Our target is the nitrogen regulatory protein P-II from Flavobacteriales, possibly a single domain of it; P-II proteins are well known as signaling proteins in the control of nitrogen metabolism.

Target sequence: MKLLLITAITEFEKDVKNILVKSGAKSFTYHEVRGFKNEKDSNVLENWFASSYSETESLLFTVFVSAENSVQILEKVKEFNAKQESLSNIHIALVALEEQF

The binder is a minibinder of 92 residues.

Starting design: SEEREEELEERLKQLMLALRGLIRVSSPEERPTFQAALRSVREVDRAGAPPEEILRVLEDVKRVLAAAKGVPKEAIDEVLKKIEKVVAVLRQ

Predicted structure:
């Protein structure tokens, strides 16, 4: 059994759910978070109209799945990110568990 | 149909992504207004709202864009293009 931590902008909510369900996740939880990315810069003119606004509405998914299903999820996330025209990606981390119930 | 519903969801997602891009280049003074517009689109998408409710929200977004002052025209035009694609699906 593995733990997956998945973060994504809220616009990708349906895409993450679809990946999880199609990869055999039977249940998962998620909640709203604020995403922050520290993108330089110190240029004052850029700060007015550049992408220096770094806070976004995002989701954090907590998912417990089999090791086999986690491989499928990782592959589908990689495929999704490769197809994105936007600068936003689904971020995923796989965590090995010492204990679970 | 299921295919039409999937296309509508895709077009609404692309509209919301365009609004997010506009927010990133918006002035701090106008940003809350555009964030509210983005949330209104998100709510009709999440709710699976009927076409007439979606169209009302899209008209409100257009009004917000028409009043925009500190946003590049290219960002506004991109959002308007996405709005038209949603309208086209709703007219089918």
């Amino acid at each position: 059994m593995k733990l997956l931590l998945i973060t994504a902008i809220t616009e990708f909510e349906k895409d993450v759910k679809n990946i999880l369900v199609k990869s055999g996740a039977k249940s998962f939880t998620y909640h709203e978070v604020r995403g922050f990315k520290n993108e330089k810069d110190s240029n004052v003119l850029e700060n007015w109209f550049a992408s220096s606004y770094s806070e976004t509405e995002s989701l954090l998914f907590t998912v417990f799945v089999s090791a086999e299903n986690s491989v499928q999820i990782l592959e589908k996330v990689k495929e999704f990110n490769a197809k994105q025209e936007s600068l936003s990606n689904i971020h995923i981390a796989l965590v090995a568990l010492e204990e679970q119930f | 149909s299921e295919e039409r519903e999937e296309e509508l969801e895709e077009r609404l997602k692309q509209l919301m992504l365009a609004l997010r891009g506009l927010i990133r280049v918006s002035s701090p003074e106008e940003r809350p207004t555009f964030q509210a517009a983005l949330r209104s689109v998100r709510e009709v998408d999440r709710a699976g709202a009927p076409p007439e409710e979606i169209l009302r929200v899209l008209e409100d977004v257009k009004r917000v864009l028409a009043a925009a002052k500190g946003v590049p025209k290219e960002a506004i035009d991109e959002v308007l293009k996405k709005i038209e694609k949603v309208v086209a699906v709703l007219r089918q």

Both structures and outcomes here are computed, never measured: each verdict is a prediction drawn from a modeled complex of target and binder.

The starting design lays its first two helices against the target. On helix 1, the binder's Glu9 pairs with the target's Lys14, Lys13 with Asp15, and Arg20 with Glu11. Met16 and Leu17 lie against Glu11, Leu17 also reaches Phe12, and Ile23 meets Tyr53. On helix 2, Arg31 also rests on Tyr53, Arg39 and Arg42 face target acids, Asp45 holds Lys14, and Arg46 pairs with Glu13. Charge is therefore the main theme: the target offers acids at Glu11, Glu13 and Glu57, with a basic spot at Lys14. In each round we change the running best, and we carry a change forward only if the prediction improves.

## Round 1: M16Y

It is M16Y that is being evaluated, and the resulting binder is predicted to be a far looser binder of the target than the running best. Met16 sits on helix 1, where its flexible, nonpolar side chain rests against the target's Glu11. With Tyr16 the model settles on no reliable placement, so there are no new contacts to compare. One plausible inference is that the bulky, rigid ring is hard to fit here. Met16 stays.

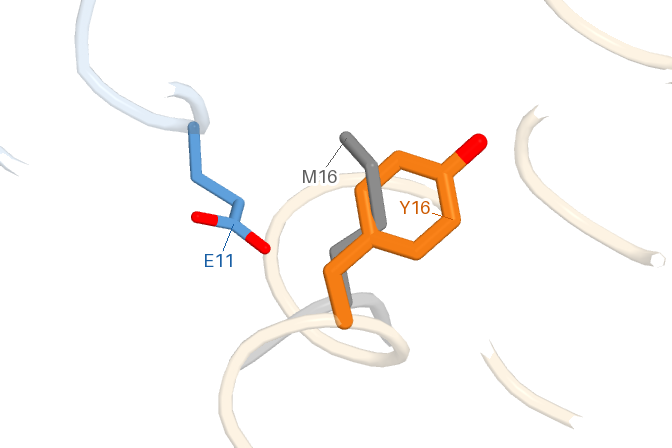
M16Y in close-up, with the old side chain in gray, the new one in orange and the target's Glu11 in blue. Only one of the repeated predictions is pictured each time, with dashes for its possible hydrogen bonds; only those that persist from model to model count as bonds in the text.

## Round 2: R42Y

It would seem that R42Y leaves predicted affinity for the target higher. Arg42, on helix 2, hydrogen-bonds to the target's Thr10 and forms salt bridges with Glu11 and Glu57. Tyr42 gives up those charge pairs; it lies against Thr10 and Glu13 and hydrogen-bonds to Glu13. The whole pose also shifts: the binder's Lys13 now touches Phe12, and Arg39 pairs with Glu32 instead of Glu57. Tyrosine combines an aromatic surface with a polar hydroxyl, which may suit a spot where a threonine and a glutamate sit side by side, though the shift in pose may contribute too. Tyr42 joins the running best.

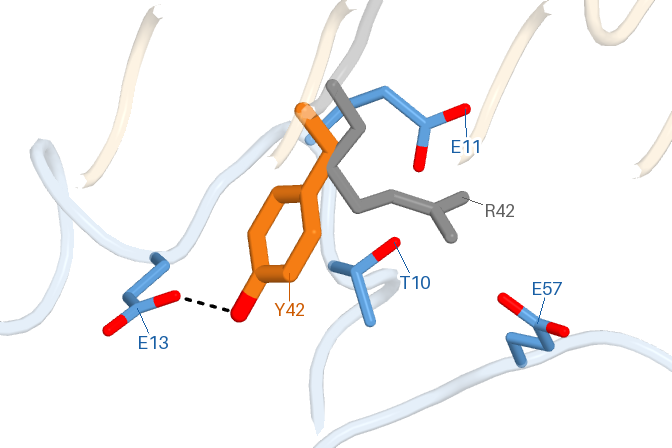
R42Y in close-up, with the target's Thr10, Glu11, Glu13 and Glu57.

## Round 3: G48D

Where G48D is made, this binder's predicted affinity climbs. Gly48 lies in the loop after helix 2 and, having no side chain, makes no lasting contact with the target. Asp48 forms a salt bridge with the target's Lys14, the same lysine that Glu9 and Asp45 already address. The likely reason is simple charge attraction, gained at a position that was contributing nothing. Asp48 is carried forward.

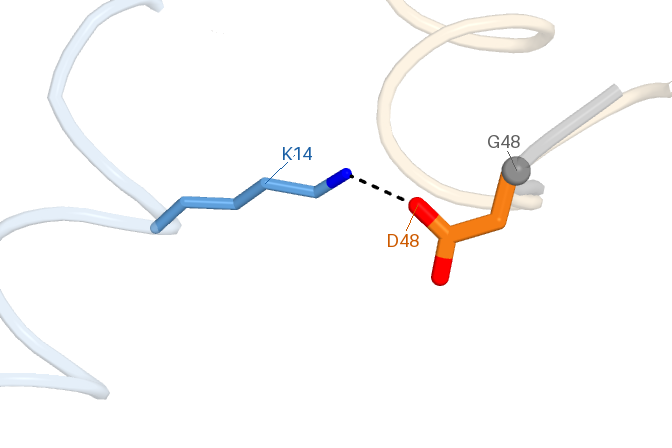
G48D in close-up, with the target's Lys14.

## Round 4: L17M

What is modeled in this case is L17M, and it appears to impair predicted binding to the target. Leu17, on helix 1, lies against the target's Glu11 and Phe12. Met17 keeps both neighbors and adds Ile9, so the contact list looks, if anything, fuller. The contacts don't explain this result, and it is a useful warning against judging a mutation by its list of neighbors. Leu17 stays.

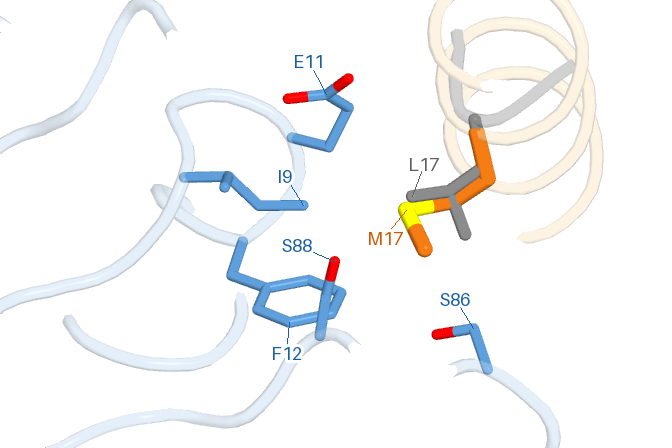
L17M in close-up, with the target's Ile9, Glu11, Phe12, Ser86 and Ser88.

## Round 5: E9D and L38K

Per the run, E9D and L38K, made together, appear to boost predicted binding. On helix 1, Asp9 does just what Glu9 did, resting on the target's Lys14 and pairing with its charge. The visible change is on helix 2. Leu38 only grazes Glu11, whereas Lys38 rests on it, forms salt bridges with Glu11 and Glu57, and hydrogen-bonds to Thr10. Nearby, the binder's Lys13 gains contact with Glu11 while Arg20 gives up its packing against Thr56. A positive charge placed between acids is a reasonable explanation, but the two mutations arrive together, so the credit belongs to the pair. Both enter the running best.

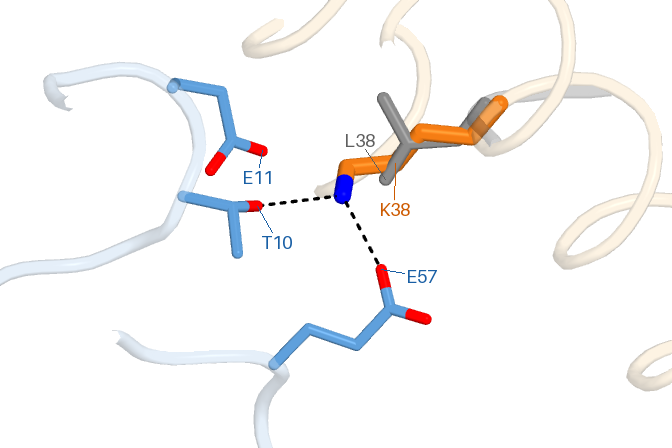
L38K in close-up, with the target's Thr10, Glu11 and Glu57.

## Round 6: M16L and K38F

It is the pair M16L and K38F that is being evaluated, and the resulting binder is predicted to be a looser binder of the target than the running best. Leu16 still rests on the target's Glu11, as Met16 does. Phe38 also touches Glu11, but the hydrogen bond to Thr10 and the salt bridges to Glu11 and Glu57 are gone. Further along, Arg31 and Gln35 of the binder let go of Tyr53, and Arg20 trades Ile9 for Thr56. Losing a positive charge beside acids could account for the drop, although this round can't separate position 38 from position 16. Met16 and Lys38 stay.

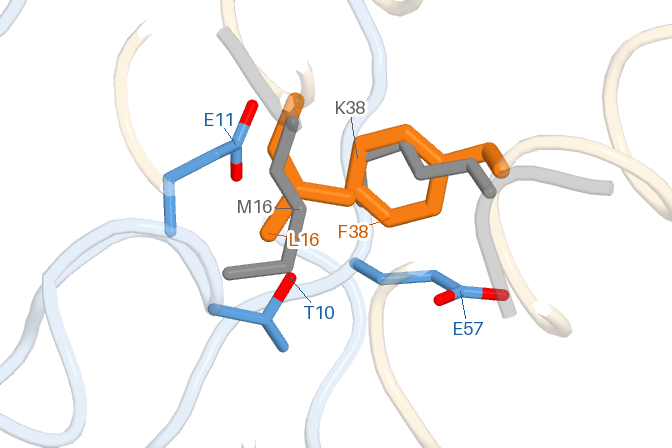
K38F and M16L in close-up, with the target's Thr10, Glu11 and Glu57.

## Round 7: R46K

It would seem that R46K leaves predicted affinity for the target about where it was. Arg46, on helix 2, pairs with the target's Glu13 while sitting uncomfortably near the like-charged Lys17. Lys46 keeps both the pairing and the awkward neighbor, and adds a hydrogen bond to Tyr30. Since the charge is unchanged, a similar result is no surprise; the added hydrogen bond brings no clear predicted gain. Arg46 stays.

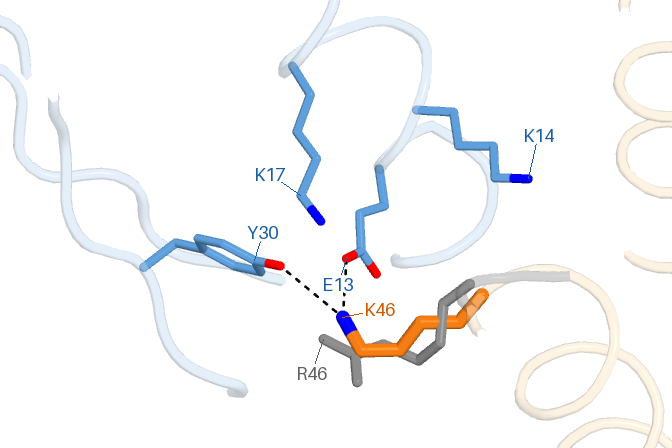
R46K in close-up, with the target's Glu13, Lys14, Lys17 and Tyr30.

## Round 8: L17H

Where L17H is made, this binder's predicted affinity slips. We are back at the helix 1 position where Leu17 touches the target's Glu11 and Phe12. His17 leaves both and rests on Leu87 instead, and the binder's Arg20 and Lys38 lose their packing against Glu11. Histidine is more polar than leucine, so it is probably a poorer partner for a nonpolar surface such as Phe12. Leu17 stays.

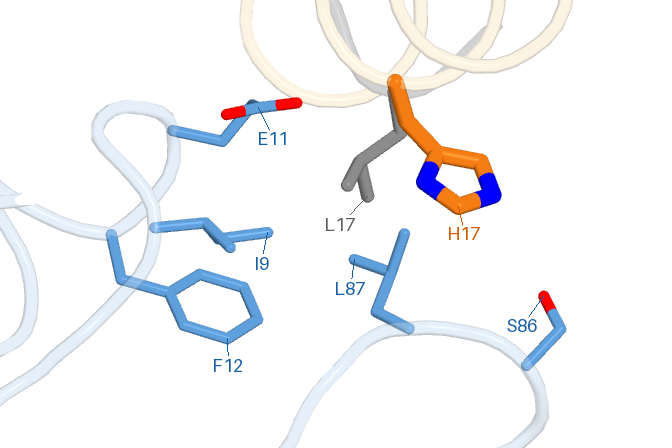
L17H in close-up, with the target's Ile9, Glu11, Phe12, Ser86 and Leu87.

## Round 9: Y42E

What is modeled in this case is Y42E, and it appears to impair predicted binding to the target severely. Tyr42 lies against the target's Thr10 and Glu13 and hydrogen-bonds to Glu13. Glu42 keeps only a hydrogen bond to Thr10 and brings its negative charge close to Glu11 and Glu57. Contacts made by other binder residues go as well: Leu17 leaves Phe12, and Ile23 and Arg31 leave Tyr53. Repulsion between like charges, along with the loss of the aromatic ring, is the likely cause. Tyr42 stays.

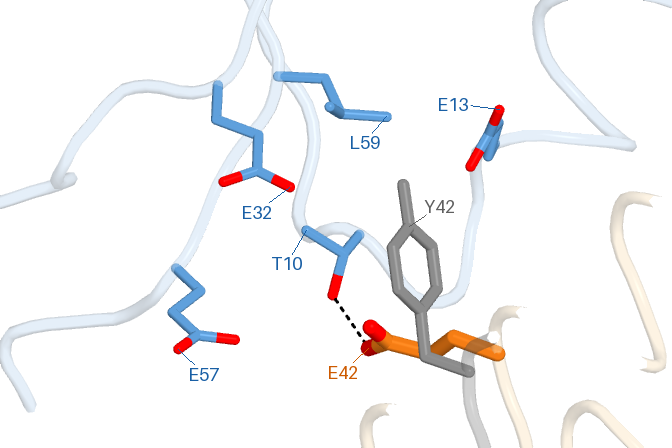
Y42E in close-up, with the target's Thr10, Glu13, Glu32, Glu57 and Leu59.

## Round 10: D45N

Per the run, D45N appears to be roughly neutral for predicted binding. Asp45, on helix 2, holds the target's Lys14 in two ways: its backbone makes a hydrogen bond, and its side chain forms a salt bridge. Asn45 keeps the backbone bond and the packing, and replaces the salt bridge with a side-chain hydrogen bond. Asp9 and Asp48 also pair with Lys14 in the running best, which may be why one charge fewer matters little. Asp45 stays.

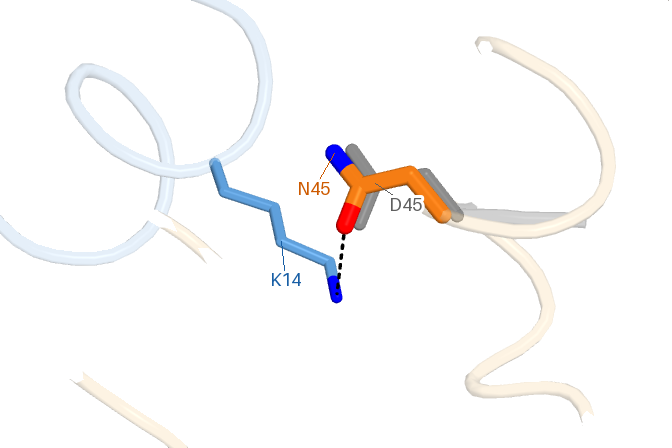
D45N in close-up, with the target's Lys14.

## Round 11: D45S

It is D45S that is being evaluated, and the resulting binder is predicted to be about as tight a binder of the target as the running best. Ser45 is smaller still. It keeps the backbone hydrogen bond to the target's Lys14 but loses the packing and the salt bridge, and the binder's Lys38 no longer packs against Glu11. The inference from the previous round still fits: with other acids near Lys14, the side chain at 45 seems dispensable. Asp45 stays.

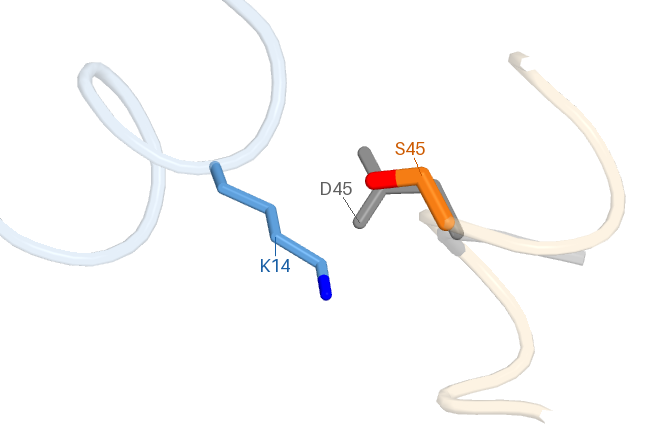
D45S in close-up, with the target's Lys14.

## Round 12: I23K

It would seem that I23K leaves predicted affinity for the target about where it was. Ile23, toward the end of helix 1, lies against the target's Tyr53. Lys23 finds no lasting partner. Meanwhile the binder's Gln35 turns from Tyr53 to Glu57, where it packs and hydrogen-bonds, and Lys38 loses its packing against Glu11. The new contact at Gln35 may offset the loss at 23. Ile23 stays.

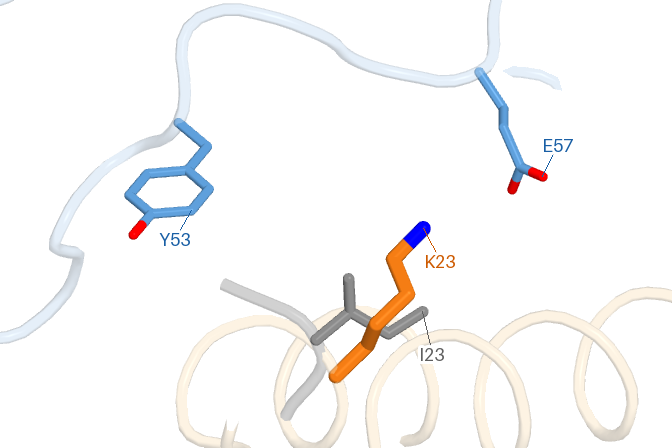
I23K in close-up, with the target's Tyr53 and Glu57.

## Round 13: L15T

Where L15T is made, this binder's predicted affinity is more or less preserved. Leu15 is on helix 1 but makes no lasting contact with the target, and neither does Thr15. With no contact before or after, there is little at the interface for the mutation to alter. Leu15 stays.

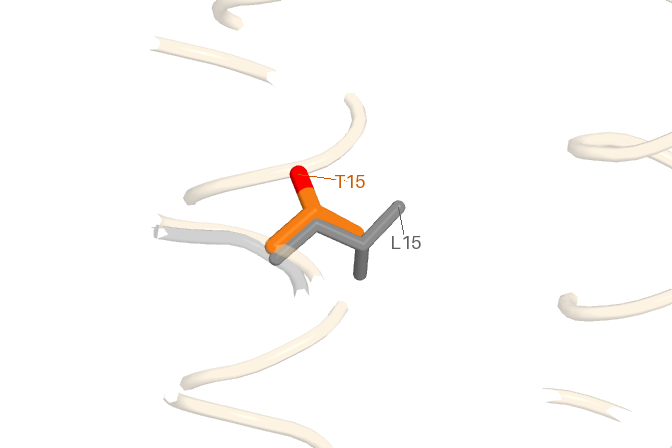
L15T in close-up, with no target residue close enough to be drawn.

## Round 14: R20Y and R46Q

What is modeled in this case is R20Y together with R46Q, and the pair appears to impair predicted binding to the target. Arg20, on helix 1, packs on the target's Ile9 and Glu11, pairs with Glu11, and hydrogen-bonds to Thr56 and to the backbone of Glu57. Tyr20 rests on Thr56 and Leu87 instead. On helix 2, Gln46 still touches Glu13 but can't form Arg46's salt bridge. The binder's Lys13 also loses its packing against Glu11. Two positive charges vanish from an acidic neighborhood, which may matter, but the round can't say which mutation does the harm. Arg20 and Arg46 stay.

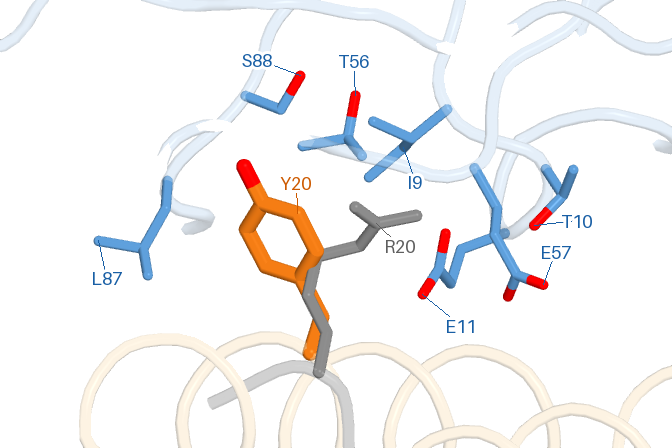
R20Y in close-up, with the target's Ile9, Thr10, Glu11, Thr56, Glu57, Leu87 and Ser88.

## Round 15: R24H

Per the run, R24H appears to be roughly neutral for predicted binding. Arg24, on helix 1, forms a salt bridge with the target's Glu39. His24 gives that up and rests on Ala50, while the binder's Lys38 loses its packing against Glu11. The salt bridge to Glu39 apparently adds little, perhaps because the new packing makes up for it. Arg24 stays.

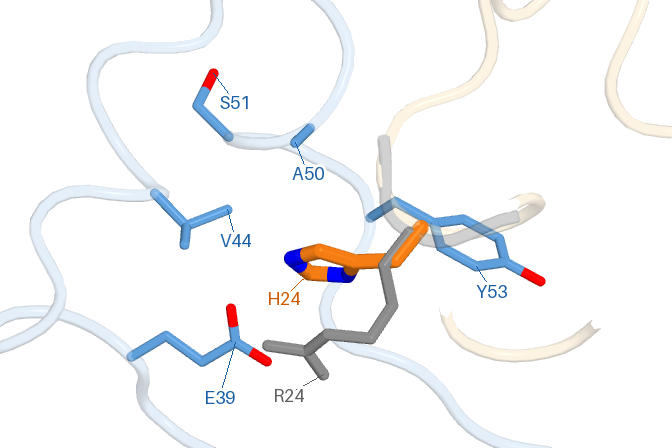
R24H in close-up, with the target's Glu39, Val44, Ala50, Ser51 and Tyr53.

## Round 16: R4L

It is R4L that is being evaluated, and the resulting binder is predicted to be about as tight a binder of the target as the running best. Arg4 lies near the start of helix 1 and has no lasting contact with the target; Leu4 has none either. As with Leu15, a position away from the interface has little direct means of changing it. Arg4 stays.

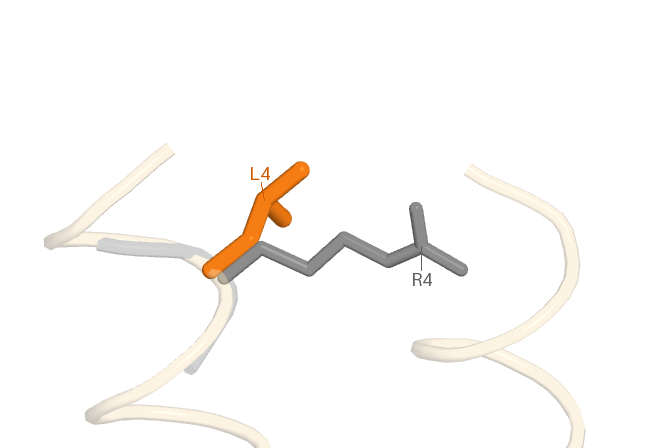
R4L in close-up, with no target residue close enough to be drawn.

## Round 17: R20E

It would seem that R20E leaves predicted affinity for the target about where it was. Arg20's packing, salt bridge and hydrogen bonds all disappear, and Glu20 places a negative charge near the target's Glu11. The binder's Lys38 also loses its salt bridge with Glu57. On charge alone we would expect a penalty, and the contacts don't explain its absence. The result also tells us that losing arginine's contacts at 20 is not enough, by itself, to account for the drop seen with R20Y and R46Q. Arg20 stays.

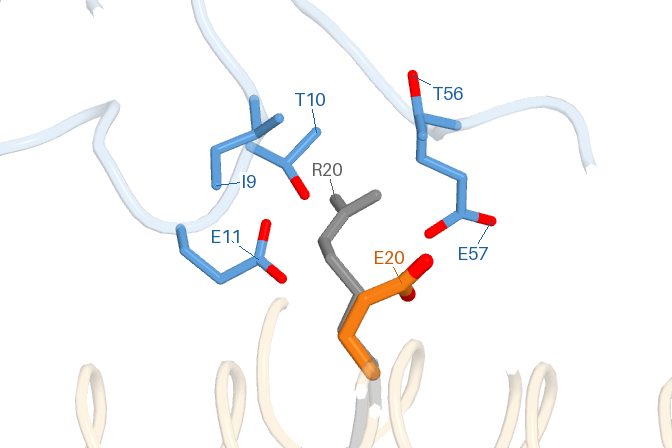
R20E in close-up, with the target's Ile9, Thr10, Glu11, Thr56 and Glu57.

## What this target wants from a binder

The overall best is the starting design with R42Y, G48D, E9D and L38K, and it is predicted to bind far better than the start.

Final design: SEEREEELDERLKQLMLALRGLIRVSSPEERPTFQAAKRSVYEVDRADAPPEEILRVLEDVKRVLAAAKGVPKEAIDEVLKKIEKVVAVLRQ

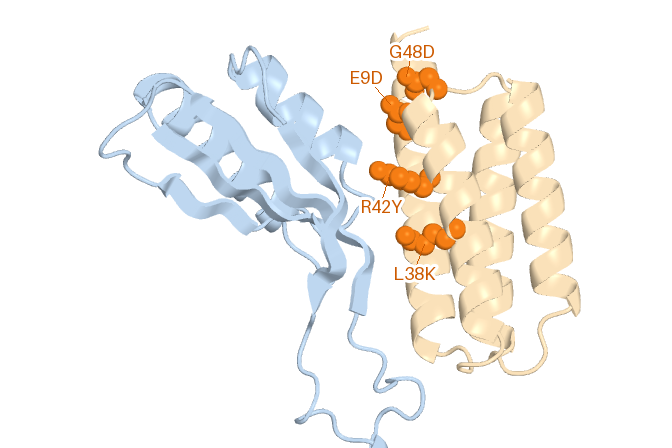
The whole final complex, with the target in pale blue, the binder in pale orange, and the side chains that differ from the start as orange spheres.

The predictions favor a binder that answers the target's charges and adds a few well-chosen nonpolar or aromatic contacts. Position 42 is the clearest case: tyrosine, beside Thr10 and Glu13, is predicted to do better than arginine and far better than glutamate. Position 17 wants leucine against Glu11 and Phe12, since both methionine and histidine are predicted to be worse. At 16, methionine is the safe choice and tyrosine the one to avoid; leucine was seen only alongside K38F, so its own effect is unknown.

Near Lys14, an acid at 48 is favored. The acid at 45 can be replaced by asparagine or serine at little predicted cost, and the choice between aspartate and glutamate at 9 remains unsettled. At 38, lysine suits the acids Glu11 and Glu57, though both rounds that bear on it changed a second residue as well. At 46, either arginine or lysine serves, while glutamine is in doubt because it came with R20Y.

Positions 20, 23 and 24 touch the target yet tolerate the single changes tried, and 4 and 15 lie away from the interface, so none of them looks like a promising place to seek large gains. What to avoid, then, is a negative charge at 42, a bulky ring at 16, and the assumption that more contacts, or better-matched charges, always mean tighter predicted binding.